# A nanobody against an actinomycete ferredoxin

The starting design is a 126-residue nanobody directed at a ferredoxin from Actinomycetes. Every structure and every effect on binding described here is computed, and none has been measured.

Target sequence: MARWSLEVDRDTCVGSGMCVSIAPDHFRLDAGTAEPVDGSVDPDDAVLEAAESCPMEAILVRDAAGERLAPEL

Starting nanobody: QVQLVESGGGSVQAGGSLRLSCAASGNVSSIAAFGWFRQAPGKEREGVAALKVRSGSTYYADSVKGRFTVSLDNAKNTVYLQMNSLKPEDTALYYCAARERPPRDRRSTRLGPLYWGQGTQVTVSA

This is the structural model for those sequences.
Amino acid sequence: MARWSLEVDRDTCVGSGMCVSIAPDHFRLDAGTAEPVDGSVDPDDAVLEAAESCPMEAILVRDAAGERLAPEL
Amino acid sequence: QVQLVESGGGSVQAGGSLRLSCAASGNVSSIAAFGWFRQAPGKEREGVAALKVRSGSTYYADSVKGRFTVSLDNAKNTVYLQMNSLKPEDTALYYCAARERPPRDRRSTRLGPLYWGQGTQVTVSA
């Protein structure tokens, strides 16, 4: 029930496919940029890993309370 | 806030080289990542290369791997894109972008601010 929210800033997505490779259940490439498969996801460390690996830090992950889980820092 | 100024564009024949520069000024210590993007006429803008400041990690689009190198000179706050073995399909307006770190307080629920340069033209003739 405690779902996370997932967003991608498509303006700065470099089209690496890295997030799709790391978390294929949660990201897809559309027109060469990444987007979430579903903006509401069950907690999954692969989603955090994808966000932390994003070259332009274009992936935002929030917990169920709305606090930012990634990018850290 | 951050300002970005690109330079180094120009015309070159296929097989040639160019080095683009992106000079950052303002609150540059807060920048988490730099990226190079390009847009050819009639096409959507695409990512070319990126560099994470703290880790030094780099990313390259498949179409430029082995030919382009992104690097950062911290002393000058300048990021470079070395472009070798240029092809006509590399012709585009090249943009620099910088992503600031998000606020340290995780209750802040947004990505870090994003800044763009004005772009510099690269033209590669056959």

Numbering runs sequentially along each chain, with no antibody scheme, and all mutations are in the binder.

The nanobody sits mainly on target loops. Its A33 in CDR1 and A50, K52 and Y59 in CDR2 gather around target P55 and M56, while framework F37 rests on target T12 and V14. In CDR3, R99 forms a salt bridge with target D9 and hydrogen bonds to target T12 and the M56 backbone. The rest of CDR3 follows the target's L60, R62 and C-terminal tail, then returns to target T12 at binder L114.

Trial 1. G35F, in CDR1, is predicted to diminish binding. The glycine only grazes target M56, and with phenylalanine the complex cannot be modelled reliably. There may be no room for a ring here, so the starting design remains the running best.

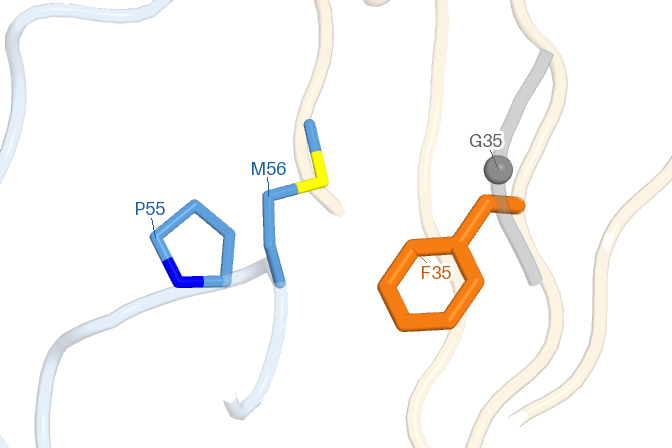
G35F beside target P55 and M56, with the old side chain in gray, the new one in orange and target residues in blue. Each close-up shows one of several predicted models, with close polar atoms joined by dashes; a bond that most other predictions lack is treated as absent in the text.

Trial 2. R54V in CDR2 and R107F in CDR3 together leave predicted binding about the same. Binder position 54 gives up a marginal contact with target L73, and F107 lies against target E67 as the arginine did. Elsewhere the binder gains some packing and loses hydrogen bonds, perhaps an even trade. Neither mutation is kept.

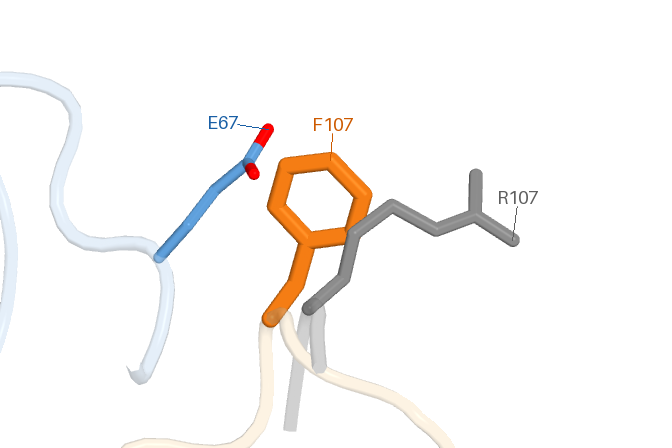
R107F with target E67.

Trial 3. R104K and R106Y, both in CDR3, are predicted to be tolerated, with no real gain. Binder R104 had only brushed target R68 and L73, whereas R106 had a salt bridge to target E72 and a backbone hydrogen bond to target R68. Neither replacement holds a consistent contact, which suggests that these exposed interactions contribute little. The running best is unchanged.

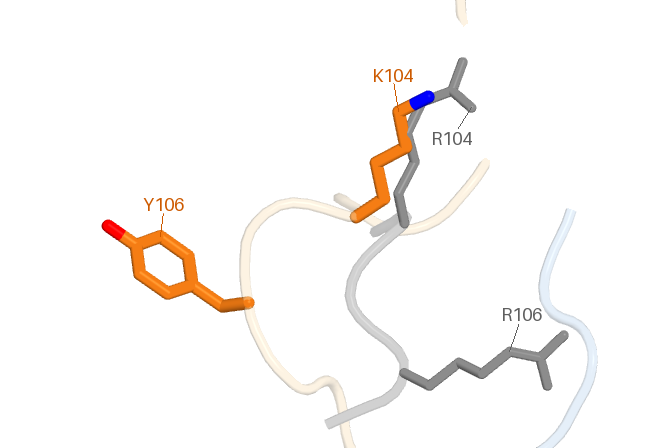
R104K and R106Y, with the old binder laid onto the new pose and no target residue near enough to draw.

Trial 4. With L114D in CDR3, predicted binding is weaker. The leucine rests against target T12, while the aspartate variant finds no dependable pose. A carboxylate is costly to shield from water and might also repel nearby target D9. Leucine stays.

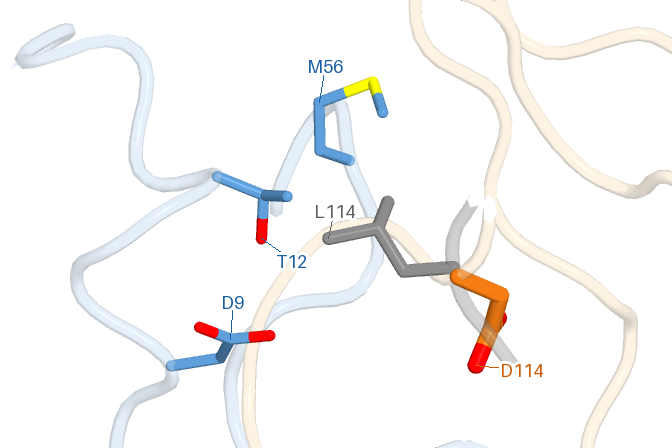
L114D laid onto the earlier design's pose, with target D9, T12 and M56.

Trial 5. A32K, in CDR1, is predicted to boost binding. Alanine hardly reaches target E57, but lysine forms a salt bridge with it, lies along target L73 and hydrogen-bonds to the backbone of target E72. Binder P102 also picks up target P71 and E72. A long side chain with a positive tip seems well matched to this acidic patch, and the variant becomes the running best.

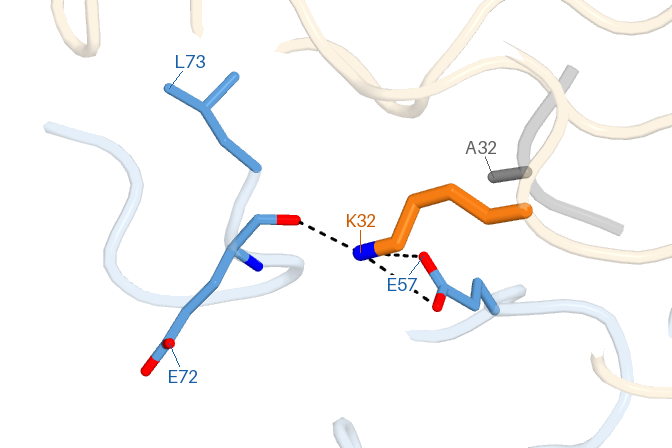
A32K with target E57, E72 and L73.

Trial 6. R106K makes no appreciable difference to predicted binding. In the running best, this CDR3 arginine pairs with target E67 and leans on target R68. Lysine retains only the backbone-to-backbone hydrogen bond with R68. As in trial 3, the arginine side chain looks dispensable, though the mutation is not adopted.

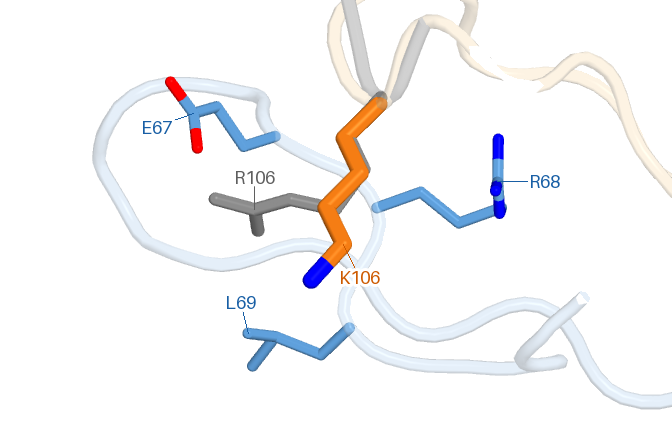
R106K with target E67, R68 and L69.

Trial 7. The K32H variant is predicted to bind about as tightly as the running best. Histidine still lies against target E57 and L73, and it replaces the salt bridge to E57 with a hydrogen bond. The bond to the target E72 backbone goes, while binder R54 gains one to the L73 backbone. A polar partner for E57 may be enough, even without a full charge. Lysine is retained.

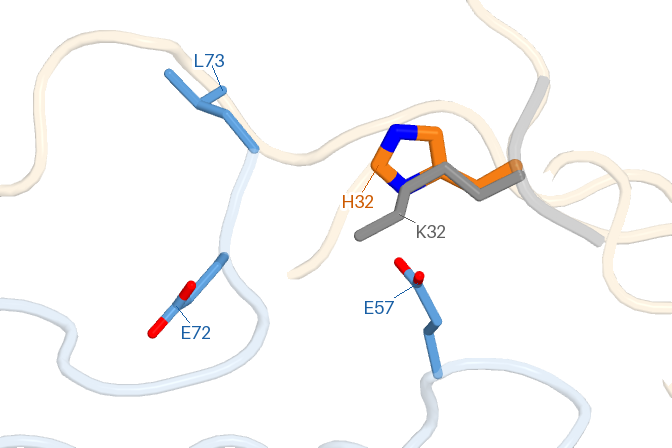
K32H with target E57, E72 and L73.

Trial 8. L111F, in CDR3, leaves the modelled interface about as good as before. Leucine touches target D9, A58, L60 and P71; the ring loses P71 and spreads to target E7, V8 and I59. Meanwhile binder R106 comes close to the like charge of target R68, and binder S108 loses its hydrogen bond to that residue. These costs may offset the broader packing, and the mutation is not kept.

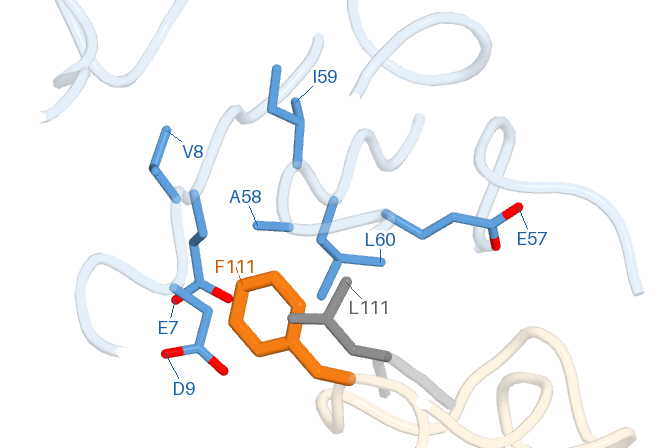
L111F with target E7, V8, D9, A58, I59 and L60.

Trial 9. L114I is predicted to boost binding greatly. Both side chains rest on target T12, and elsewhere the binder even loses a hydrogen bond from Y59 to the target V14 backbone. The contacts do not explain the gain. Isoleucine stays nonpolar, unlike the aspartate of trial 4, and its branching near the backbone might steady the base of CDR3. This is the new running best.

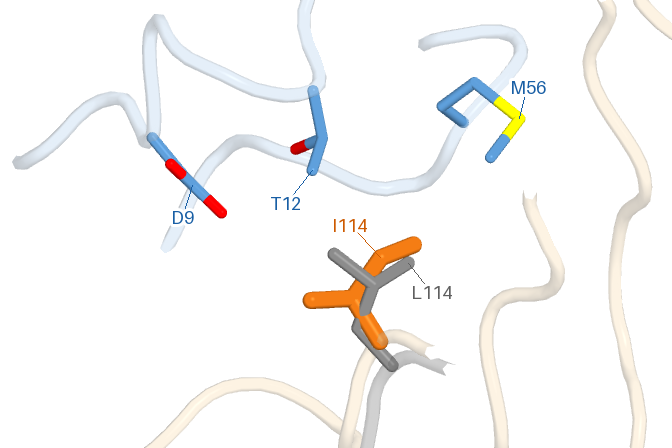
L114I with target D9, T12 and M56.

Trial 10. When F34Y in CDR1 is combined with P102G in CDR3, the modelled interface deteriorates sharply. Binder position 34 only skims target M56 with either ring. Proline had nestled against target R68, E72 and L73, whereas glycine keeps just a faint touch on L73. Lost packing and a floppier loop are plausible causes, but the two mutations cannot be separated here. Both are discarded.

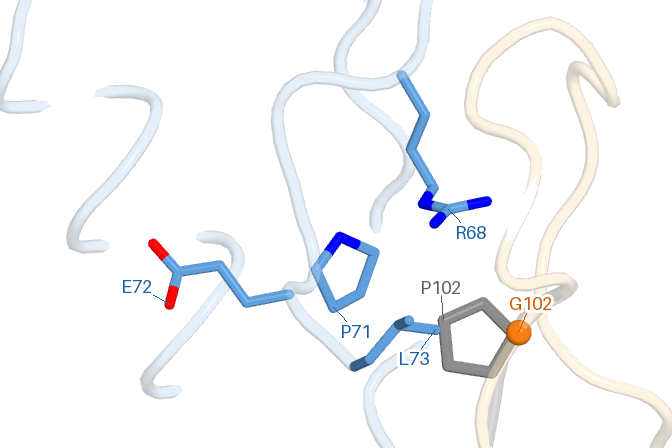
P102G with target R68, P71, E72 and L73.

Trial 11. K32F is predicted to be very damaging. The ring keeps contact with target L73 but loses the salt bridge to target E57 and the hydrogen bond to the E72 backbone. Since histidine was tolerated, the likely problem is a bulky side chain with nothing polar to offer E57. Lysine stays.

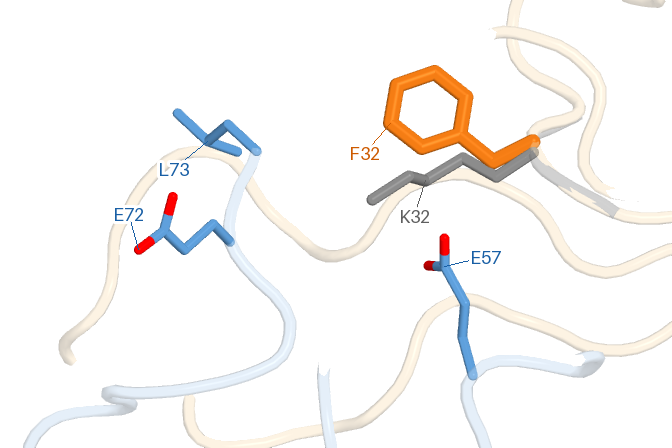
K32F with target E57, E72 and L73.

Trial 12. With P103S and T109S in CDR3, the design is predicted to bind more tightly. Binder S103 preserves the proline's backbone hydrogen bond to target R68. Binder S109 keeps the threonine's packing and backbone bond with target R62, and adds hydrogen bonds to R62 and the target G66 backbone. The smaller side chain may place its hydroxyl better, although neither mutation is tested alone. Both enter the running best.

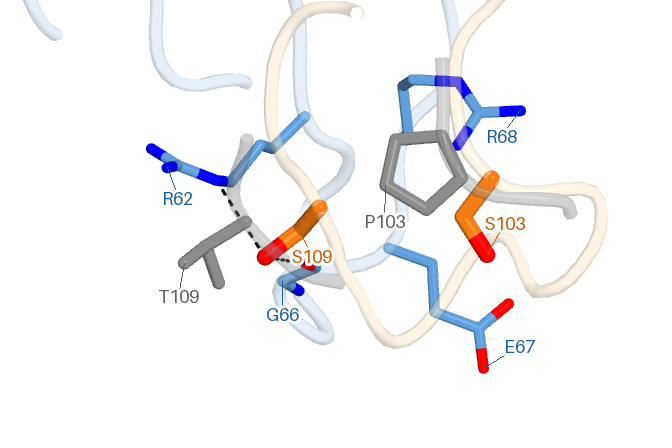
P103S and T109S with target R62, G66, E67 and R68.

Trial 13. K52L, in CDR2, makes predicted binding much weaker. Lysine donates hydrogen bonds to the backbone of target E52 and C54, at the end of a helix, and lies against target P55. Leucine preserves only the P55 contact. Carbonyls exposed at a helix end welcome a positive donor, which probably explains the loss. The mutation is rejected.

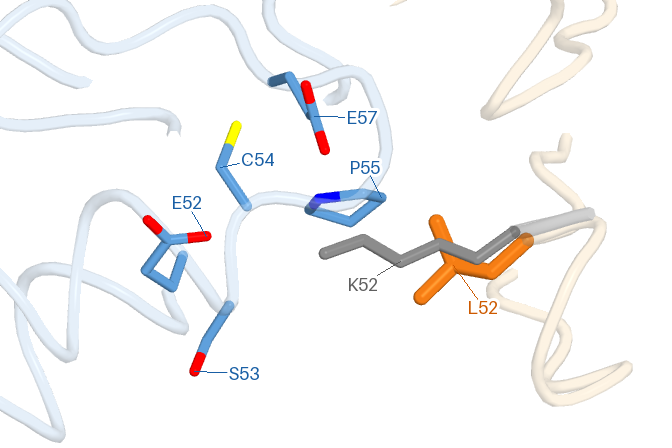
K52L with target E52, S53, C54, P55 and E57.

Trial 14. The CDR3 pair A97S and P102L is predicted to diminish binding severely. Binder position 97 remains at the fringe of target M56. Leucine at 102 holds target R68 but not L73, and binder K32 loses L73 as well. Suspicion again falls on removing the proline, though A97S could contribute. Neither is carried forward.

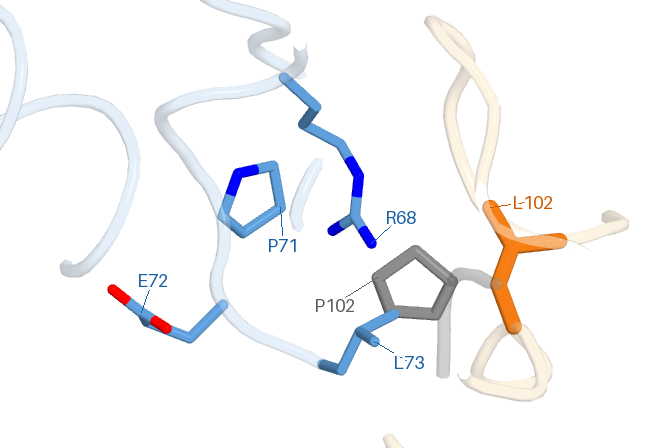
P102L with target R68, P71, E72 and L73.

Trial 15. For A50Y in CDR2, the modelled interface deteriorates markedly. Alanine sits against target M56, and tyrosine touches both P55 and M56. Neighbouring binder Y59 leaves target V14 and meets target M18. The ring may be crowding a snug site, so that added contact comes with a poorer fit. Alanine stays.

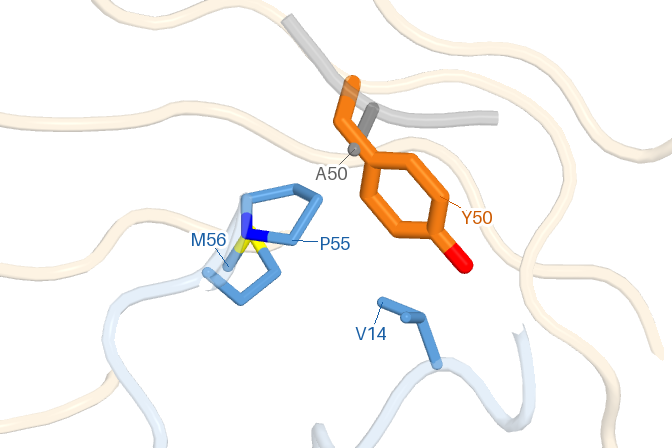
A50Y with target V14, P55 and M56.

Trial 16. R99L and R110D, both in CDR3, are together predicted to be highly damaging. Binder R99 had linked target D9, T12 and M56, while R110 only brushed target L60 and R68. No trustworthy pose emerges for the variant. Leucine cannot supply R99's polar bonds, but the pair also makes the loop more negative against an acidic target, and either effect could matter. Both arginines are kept.

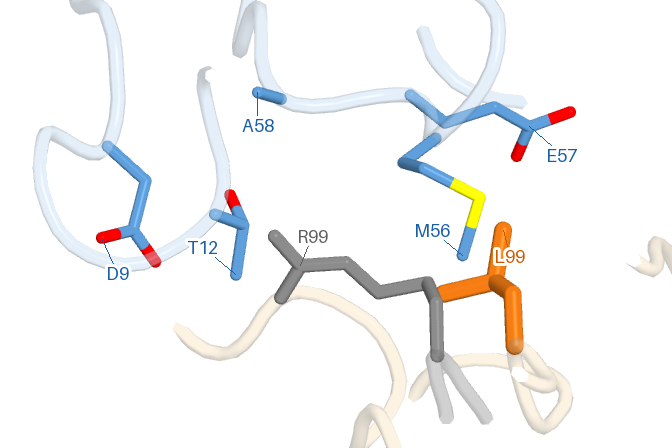
R99L with target D9, T12, M56, E57 and A58.

Trial 17. With P102Y, the design is predicted to bind far more weakly. Tyrosine retains target R68 but loses L73, and binder R106 loses its hydrogen bonds to the R68 backbone. This time position 102 changes alone. Together with the glycine and leucine variants, the result suggests that proline's compact, rigid ring shapes CDR3 to the target's tail. The running best is unchanged.

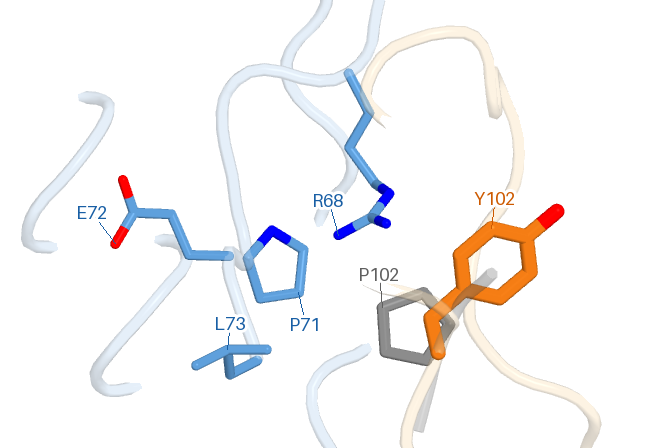
P102Y with target R68, P71, E72 and L73.

Trial 18. Predicted binding is much weaker with A50R and K52M in CDR2. Binder R50 touches target P55 and M56 and hydrogen-bonds to the P55 backbone, but M52 forfeits lysine's bonds to target E52 and C54. Binder A33 also loses target M56. The pair seems to combine the crowding of trial 15 with the missing donor of trial 13, and it is dropped.

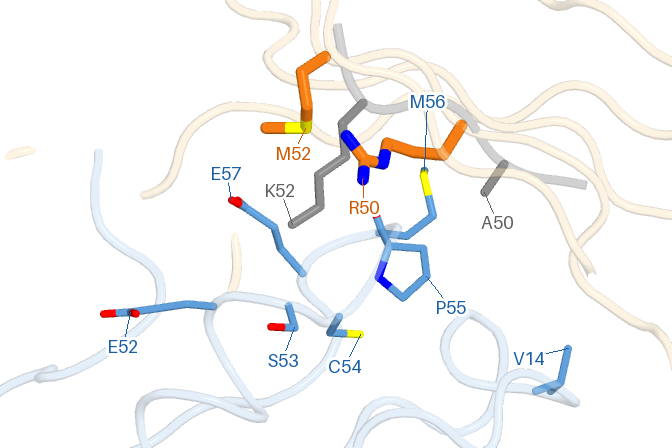
A50R and K52M with target V14, E52, C54, P55, M56 and E57.

Trial 19. S109N and R110L, in CDR3, are predicted to diminish binding. Asparagine gives up serine's hydrogen bonds to target R62 and G66 and merely grazes target R68. Leucine settles against target L60 and R62, where the arginine had little contact. The new packing apparently fails to repay the lost bonds, though the effects are not isolated. Neither mutation is kept.

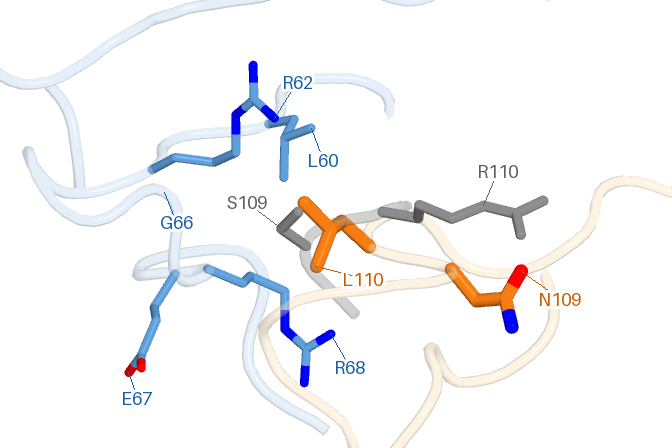
S109N and R110L with target L60, R62, G66, E67 and R68.

The best design overall comes from trial 12 and carries A32K, P103S, T109S and L114I. Its interface is modelled with confidence, and it is predicted to bind far more tightly than the starting design.

Final nanobody: QVQLVESGGGSVQAGGSLRLSCAASGNVSSIKAFGWFRQAPGKEREGVAALKVRSGSTYYADSVKGRFTVSLDNAKNTVYLQMNSLKPEDTALYYCAARERPSRDRRSSRLGPIYWGQGTQVTVSA

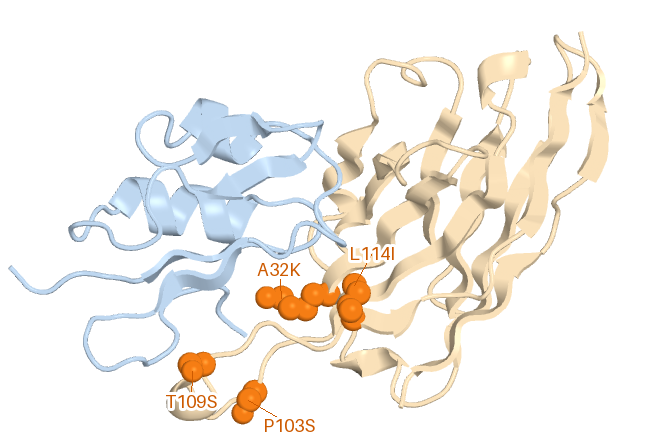
The whole final complex, with the target in pale blue, the binder in pale orange and side chains that differ from the start as orange spheres.

Against this ferredoxin, the predictions favor well-placed polar groups around a close-fitting centre. Binder position 32 needs a polar partner for target E57, either lysine or histidine, and position 52 a donor such as lysine for the backbone of target E52 and C54. Arginine at 99, facing target D9, T12 and M56, is worth preserving, although it was changed only in a pair. Among the residues tried, isoleucine at 114 best suits target T12, and proline at 102 the target's tail. Serine at 109 is favored beside target R62 and G66, in company with serine at 103.

Binder positions 54, 104, 106, 107 and 111 appear more forgiving. The predictions argue against bulk at 35 and 50 near target P55 and M56, an acid at 114, replacing proline 102, and purely hydrophobic side chains at 32 or 52.